# Editing an antibody against UPF0102 protein DAI18_08140

The target is DAI18_08140, a UPF0102 family protein from Pseudomonadota. The site spans a helix, neighboring strands and loops, and mixes charged side chains with hydrophobic patches.

Target sequence: MNDAGRLAEDRALVLLRAAGLKPVARNWRGGGGELDLVMTEGDTLVFVEVRARKSLSFGGAAASLSRSKRERLRRAAEAFLLTWPGPVPACRFDAVCFDGDADPAWLKQIDL

Starting antibody Fv: VH: QITLKESGPTLVKPTQTLTLTCTVSGFQDSSSTDHWIRQPPGKALEWLGVIYGKGLKFYNAAFMSRLTITKDNSKNQVVLTMNNMDPVDTATYYCAREEDDSDFIEYWGQGTLVTVSS VL: DIQMTQSPSSLSASVGDRVTITCKASQDLGHWLAWYQQKPGKAPKLLIYDASNRATGVPDRFSGSGYGTDFTFTISSLQPEDIATYFCQQDFNVYTTFGQGTKLEIK

Here is the predicted structure of the unmutated complex.
């Protein structure tokens, strides 16, 4: 991961924590993919994809990801959940998108 | 006002399984977040794990292979199970609850000393 | 694991003294740090949450400050009933951790 990507993840982490989400894991690898951030919002696990550019349009975040990337995200989340000590919790995928110095876009509940 | 009370055995033998029950009385919110924390005599607090209102849970990695936390909202109970007890597990065990509007632990049970010896 | 290191491990002070205890985190916590008081044989009691907010019923002599990795807890004028062990706790992530504690005694 390059420095720009690490900085974007740091900014996303701060933004999400300030919104009340709690960090669970960062840069988690498994299932042939990587989860940038894993957070909780109450009883819900939130898998967060951090993007350093606005390659995703509002309302179309999952549709703009390649099929290969979406599948890797799904497999990584499934692998993470296999480590879960109890019943599989409610889950969702979000994205946080940065475009230079502009305010980030936080897209909730992206479809994969 | 909310009170928490730990109950269960105070003496267990090495290799046995410990089961402690935390009973919560007073005002109860089904979205509560509850913790188990222990303190060996004269030593620091050691967090064991947390369970959320609908059963989402996280454990301290050092204990997760032998630790289970469950919650029964209908009985207002949170249960700790710890397998393969060892004398180093001798400690006072606390259940605790977060304050509703913050993520910080405000309500603590009185604690129960569990001694592990032959 | 976020490690929490308190300084000093113990201290002795006189009634009326200003007492300062520090807590250092191995990672940036923002404000999400708490301070607890534990008297012998008792459960911990929350004193300070979110680094600087006093919990309900906590006397004004107790205060906290800090952001990120360095946090300070202060008793402005030590009272005899303040004999206790004081702990910091990070609440930044779901895997909360406690400092090793600072034992406070009255001279």

All structures, and all judgments of whether an edit strengthens, weakens or preserves binding, are computed rather than measured. Numbering is sequential along each chain. Binder residues are marked heavy or light, and unmarked residues belong to the target.

At the start, the light chain meets the helix around R17 and the strand from K22 to V24. Heavy CDR-H2 covers D43, V24 and W84, while heavy D103 pairs with R17.

## Light H31->F

What happens to binding in the light H31->F mutant? It likely goes down sharply.

Neither histidine nor phenylalanine keeps a steady hold on the target from this CDR-L1 position. Light F92 stops packing against R17, so the hydrophobic ring may disturb neighboring loops, but the contacts do not explain so large a drop.

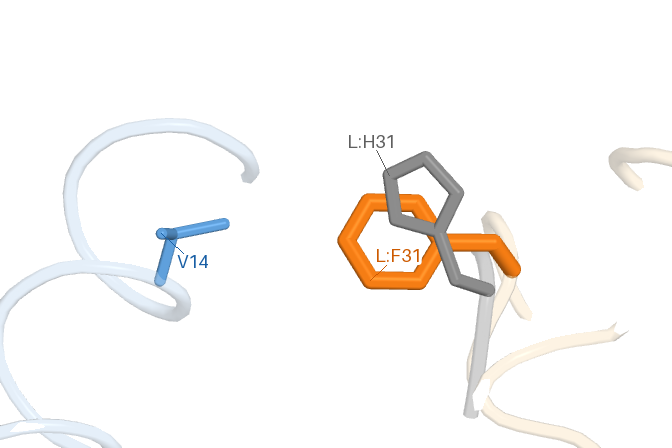
Light H31->F is overlaid near target V14, with the old side chain gray, the new one orange and target residues blue. Each close-up shows one of several predicted models, with close polar atoms joined by dashes; a bond that most other predictions lack is treated as absent in the text.

## Light G30->L

So if we introduce light G30->L, does binding go down? No, it is predicted to go up, and this mutant becomes the working design.

Glycine offers no side chain, whereas leucine reaches from CDR-L1 to D10 on the helix. Light W32 also gains L13 and V14. Broader coverage of the helix plausibly outweighs the costs: light F92 loses packing against R17 and P23, and acidic light D28 now sits near acidic D10.

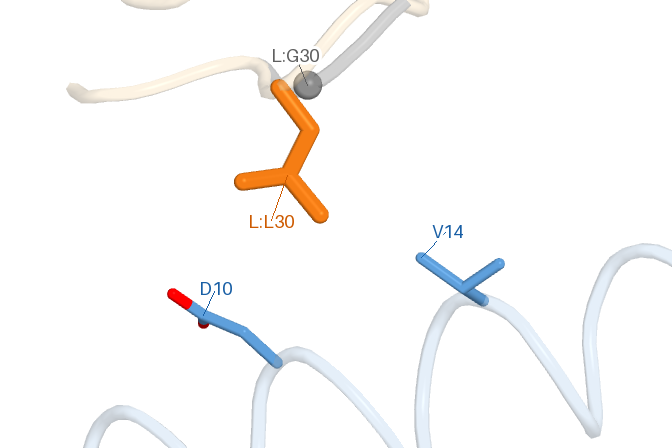
Light G30->L is overlaid beside target D10 and V14.

## Light N93->L

How does binding shift, if at all, with light N93->L? The prediction shifts upward, and the edit is carried forward.

Both side chains rest against P23 from CDR-L3, and heavy Y52 gains contact with T40. Leucine is probably a better partner for proline's nonpolar ring than an amide, which gives up favorable contact with water when buried.

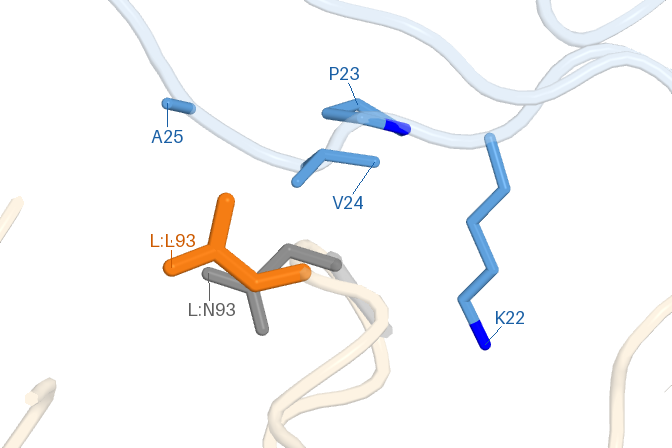
Light N93->L is shown with target K22, P23, V24 and A25.

## Light W32->Y

Is light W32->Y likely to make the binder stickier? No, likely less sticky, so tryptophan stays.

In CDR-L1, its double ring spans L13, V14 and R17. Tyrosine keeps L13 and R17 but loses V14, suggesting that the smaller ring, with nothing else changed, covers the helix less well.

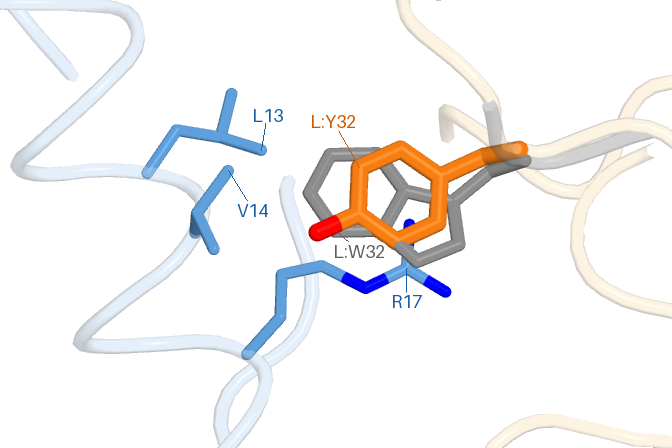
Light W32->Y is shown with target L13, V14 and R17.

## Light V94->L

What happens to binding with light V94->L? It likely falls a long way.

Valine in CDR-L3 touches K22 and V24 while its backbone hydrogen-bonds to that of P23. Leucine preserves the bond but loses V24. Elsewhere, light D91 loses its salt bridge to K22, and heavy CDR-H2 trades backbone bonds to D43 for contacts with T40 and G42. The longer side chain seems to shift how both chains sit.

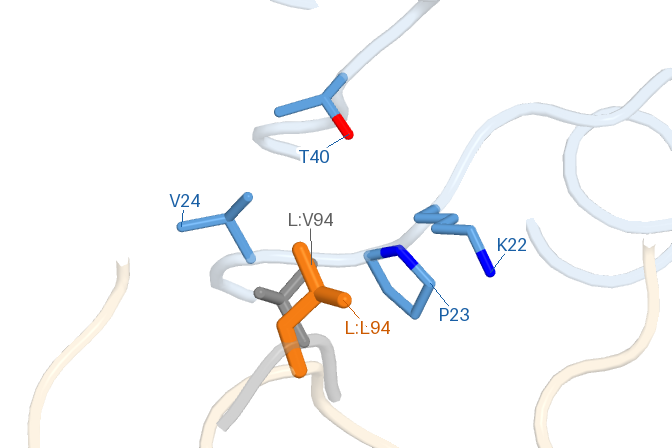
Light V94->L is shown with target K22, P23, V24 and T40.

## Light Y95->L

If we introduce light Y95->L, does binding go down? Yes, it is predicted to drop.

This CDR-L3 tyrosine only grazes V24, and leucine makes no lasting contact. Packing against T40 passes from heavy Y52 to heavy F58. These small changes offer no clear cause.

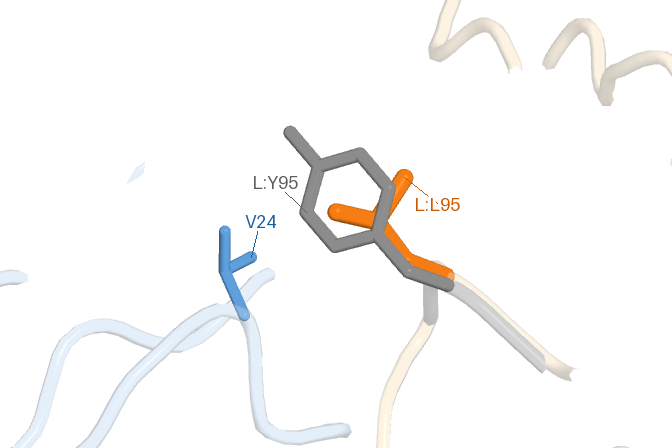
Light Y95->L is shown with target V24.

## Heavy K54->N

How does binding shift, if at all, with heavy K54->N? It is expected to shift downward.

Lysine in CDR-H2 lies against D43 and bonds to it through the backbone. Asparagine instead touches G42 and bonds to that residue's backbone, while heavy G55 also loses its bond to D43. Removing a positive charge beside this acidic loop may cost more than new salt bridges to K22 and R6 elsewhere return.

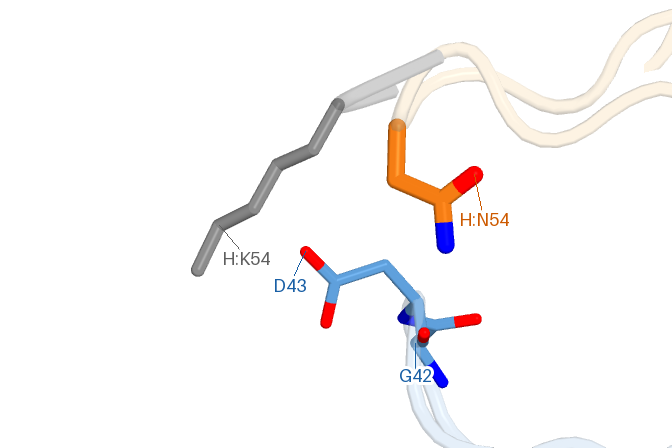
Heavy K54->N is shown with target G42 and D43.

## Light W32->Q

Is light W32->Q likely to make the binder stickier? No, likely much less sticky.

Glutamine touches and hydrogen-bonds to R17 but gives up both L13 and V14, and light D91 loses its backbone bond to R17. The loss is larger than with tyrosine, suggesting that a polar bond is a poor substitute for a ring over this hydrophobic patch.

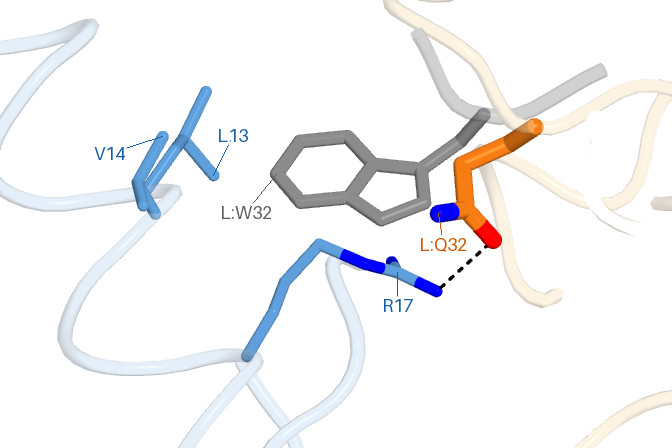
Light W32->Q is shown with target L13, V14 and R17.

## Heavy G55->R / heavy D103->N / light D28->E / light W32->P

What happens to binding with heavy G55->R / heavy D103->N / light D28->E / light W32->P? It likely goes down steeply.

The mutant cannot be placed reliably on the target, so its contacts are unknown. Proline removes the ring that covers the helix, asparagine removes a charge paired with R17, and arginine adds bulk beside D43. Glutamate retains the negative charge that lies near D10 in the working design. No single edit can take the blame.

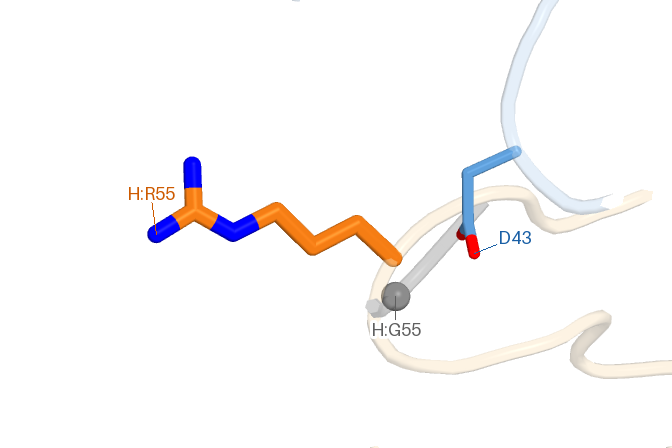
Heavy G55->R is laid onto the earlier pose beside target D43.

## Heavy G55->S / heavy L56->N / heavy D103->E / light D28->E

If we introduce heavy G55->S / heavy L56->N / heavy D103->E / light D28->E, does binding go down? Yes, the predicted drop is large.

Serine bonds to D43, asparagine bonds to T40 and the G42 backbone, and heavy E103 pairs with both R17 and K22. Light E28 leaves D10 and brushes R26. Against these polar gains, leucine's packing with W84 and P89 disappears. That hydrophobic loss is a plausible cause, though no mutant isolates it.

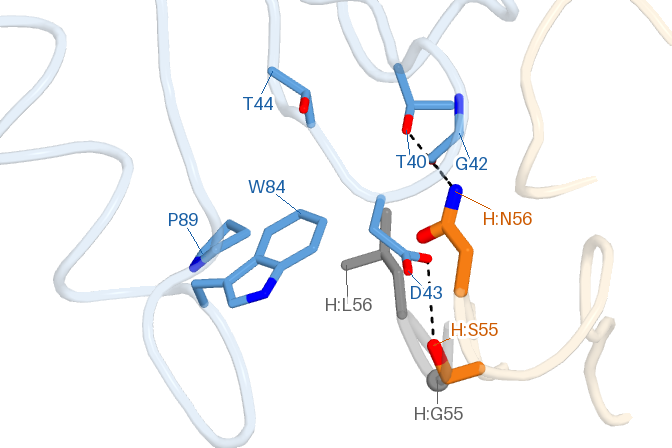
Heavy G55->S / heavy L56->N is shown with target T40, G42, D43, W84 and P89.

## Heavy F58->L

How does binding shift, if at all, with heavy F58->L? The prediction shifts far downward.

Leucine still reaches V24 and W84 from CDR-H2, but having the same neighbors need not mean fitting them equally well. The flat phenyl ring probably fills this space better. Light D91 also loses its salt bridge to K22, and new contacts by heavy Y52 and light Y95 do not appear to compensate.

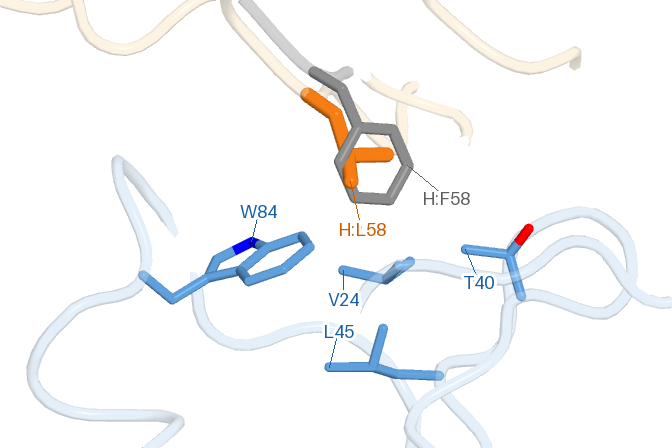
Heavy F58->L is shown with target V24, T40, L45 and W84.

## Light Y95->V

Is light Y95->V likely to make the binder stickier? No, likely about unchanged, and the working design keeps tyrosine.

Valine gives up the faint touch on V24, and heavy Y52 loses T40, just as with leucine. The ring therefore seems dispensable, but the contacts do not show why valine is tolerated and leucine is not.

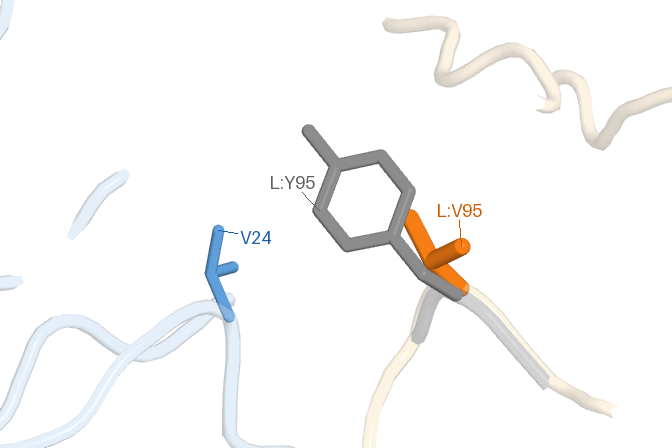
Light Y95->V is shown with target V24.

## Heavy G53->Y / heavy L56->M / light L30->H / light W32->Q

What happens to binding with heavy G53->Y / heavy L56->M / light L30->H / light W32->Q? It likely goes down.

On the heavy chain, tyrosine only skims D43, as glycine does, and methionine keeps leucine's contacts while adding T40. On the light chain, histidine merely brushes the helix, and glutamine again gives up L13 and V14. Thinner helix coverage may explain the loss. It is milder than with light W32->Q alone, so the other edits together seem to offset part of it.

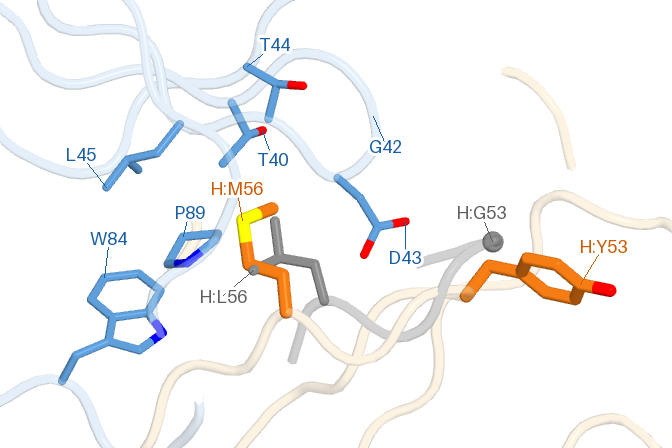
Heavy G53->Y / heavy L56->M is shown with target T40, D43, W84 and P89.

## Heavy G55->R

If we introduce heavy G55->R alone, does binding go down? Yes, it is expected to drop.

A salt bridge to D43 replaces glycine's backbone bond, but heavy K54 loses packing against D43 and heavy Y52 loses G42. The charges match, yet the bulky side chain may keep CDR-H2 from lying close to the target loop.

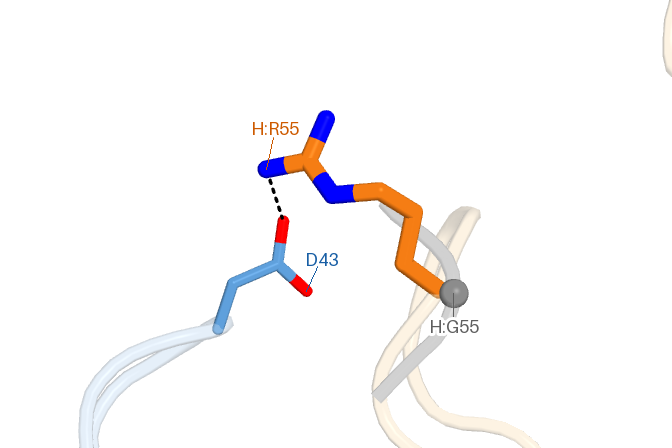
Heavy G55->R is shown with target D43.

## Heavy F58->Y

How does binding shift, if at all, with heavy F58->Y? It is predicted to shift downward.

Tyrosine keeps V24 and W84 and adds packing and a hydrogen bond with T40, so the contacts do not explain the loss. One possibility is that burying the hydroxyl costs more than its bond repays.

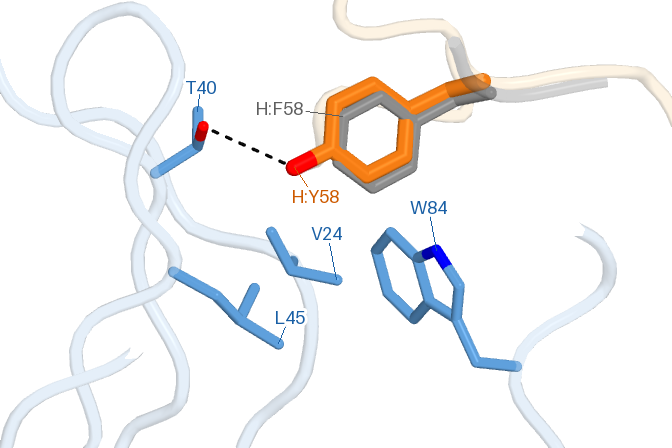
Heavy F58->Y is shown with target V24, T40, L45 and W84.

## Heavy T33->D / light W32->Y / light D91->Y / light F92->Y

Is heavy T33->D / light W32->Y / light D91->Y / light F92->Y likely to make the binder stickier? Yes, likely stickier, and all four edits enter the working design.

In CDR-H1, aspartate forms a salt bridge with K22 where threonine has no stable contact. Light Y91 gives up salt bridges to R17 and K22 but keeps its backbone bond to R17. Light Y92 retains its contacts with L13 and R17 and adds a hydrogen bond to R26.

Light Y32 rests only against R17, losing L13 and V14, and heavy K54 and heavy G55 lose their backbone bonds to D43. Since light W32->Y is unfavorable alone, the gain presumably depends on its companions, though none can be credited individually.

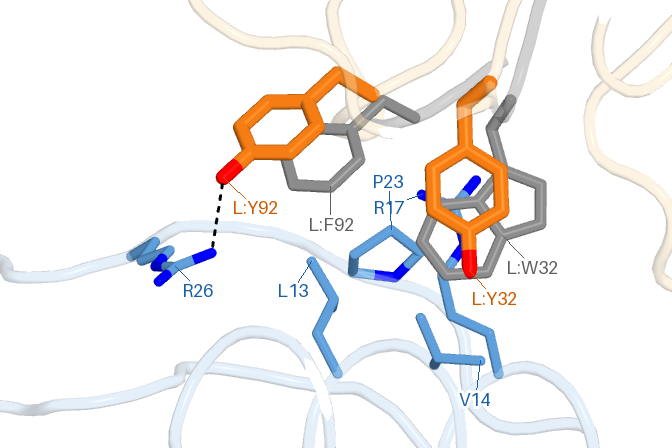
Light W32->Y / light F92->Y is shown with target L13, V14, R17, P23 and R26.

## What this target wants from a binder

The best design combines heavy T33->D / light G30->L / light W32->Y / light D91->Y / light F92->Y / light N93->L. It is predicted to bind far better than the start, with a confidently modelled interface.

Final sequence: VH: QITLKESGPTLVKPTQTLTLTCTVSGFQDSSSDDHWIRQPPGKALEWLGVIYGKGLKFYNAAFMSRLTITKDNSKNQVVLTMNNMDPVDTATYYCAREEDDSDFIEYWGQGTLVTVSS VL: DIQMTQSPSSLSASVGDRVTITCKASQDLLHYLAWYQQKPGKAPKLLIYDASNRATGVPDRFSGSGYGTDFTFTISSLQPEDIATYFCQQYYLVYTTFGQGTKLEIK

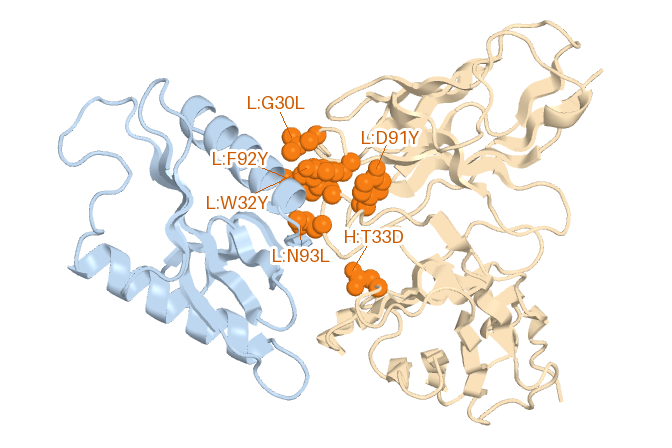
The final complex shows the target in pale blue, the binder in pale orange and side chains that differ from the start as orange spheres.

The predictions favor close nonpolar packing along the helix and strand. Leucines at light 30, against D10, and light 93, against P23 to A25, each help as single edits. Light 94 bonds to the P23 backbone and prefers compact valine to leucine. Heavy 58 prefers phenylalanine to leucine or tyrosine against V24 and W84, and light 32 does best with an aromatic ring against R17.

They also favor a design with acidic partners for the target's basic residues: heavy D33, heavy E98 and heavy D103 surround K22, and the last also pairs with R17. The backbones of light 91 and light 92 hold R17 too, though none of these positions is tested alone. Near D43, the preference is for lysine at heavy 54, glycine at heavy 55 and, less certainly, a hydrophobic side chain at heavy 56.

The predictions discourage phenylalanine at light 31, leucine at light 95, and trading packing for polar contacts. On this target, a new hydrogen bond or salt bridge has to be weighed against the fit it displaces.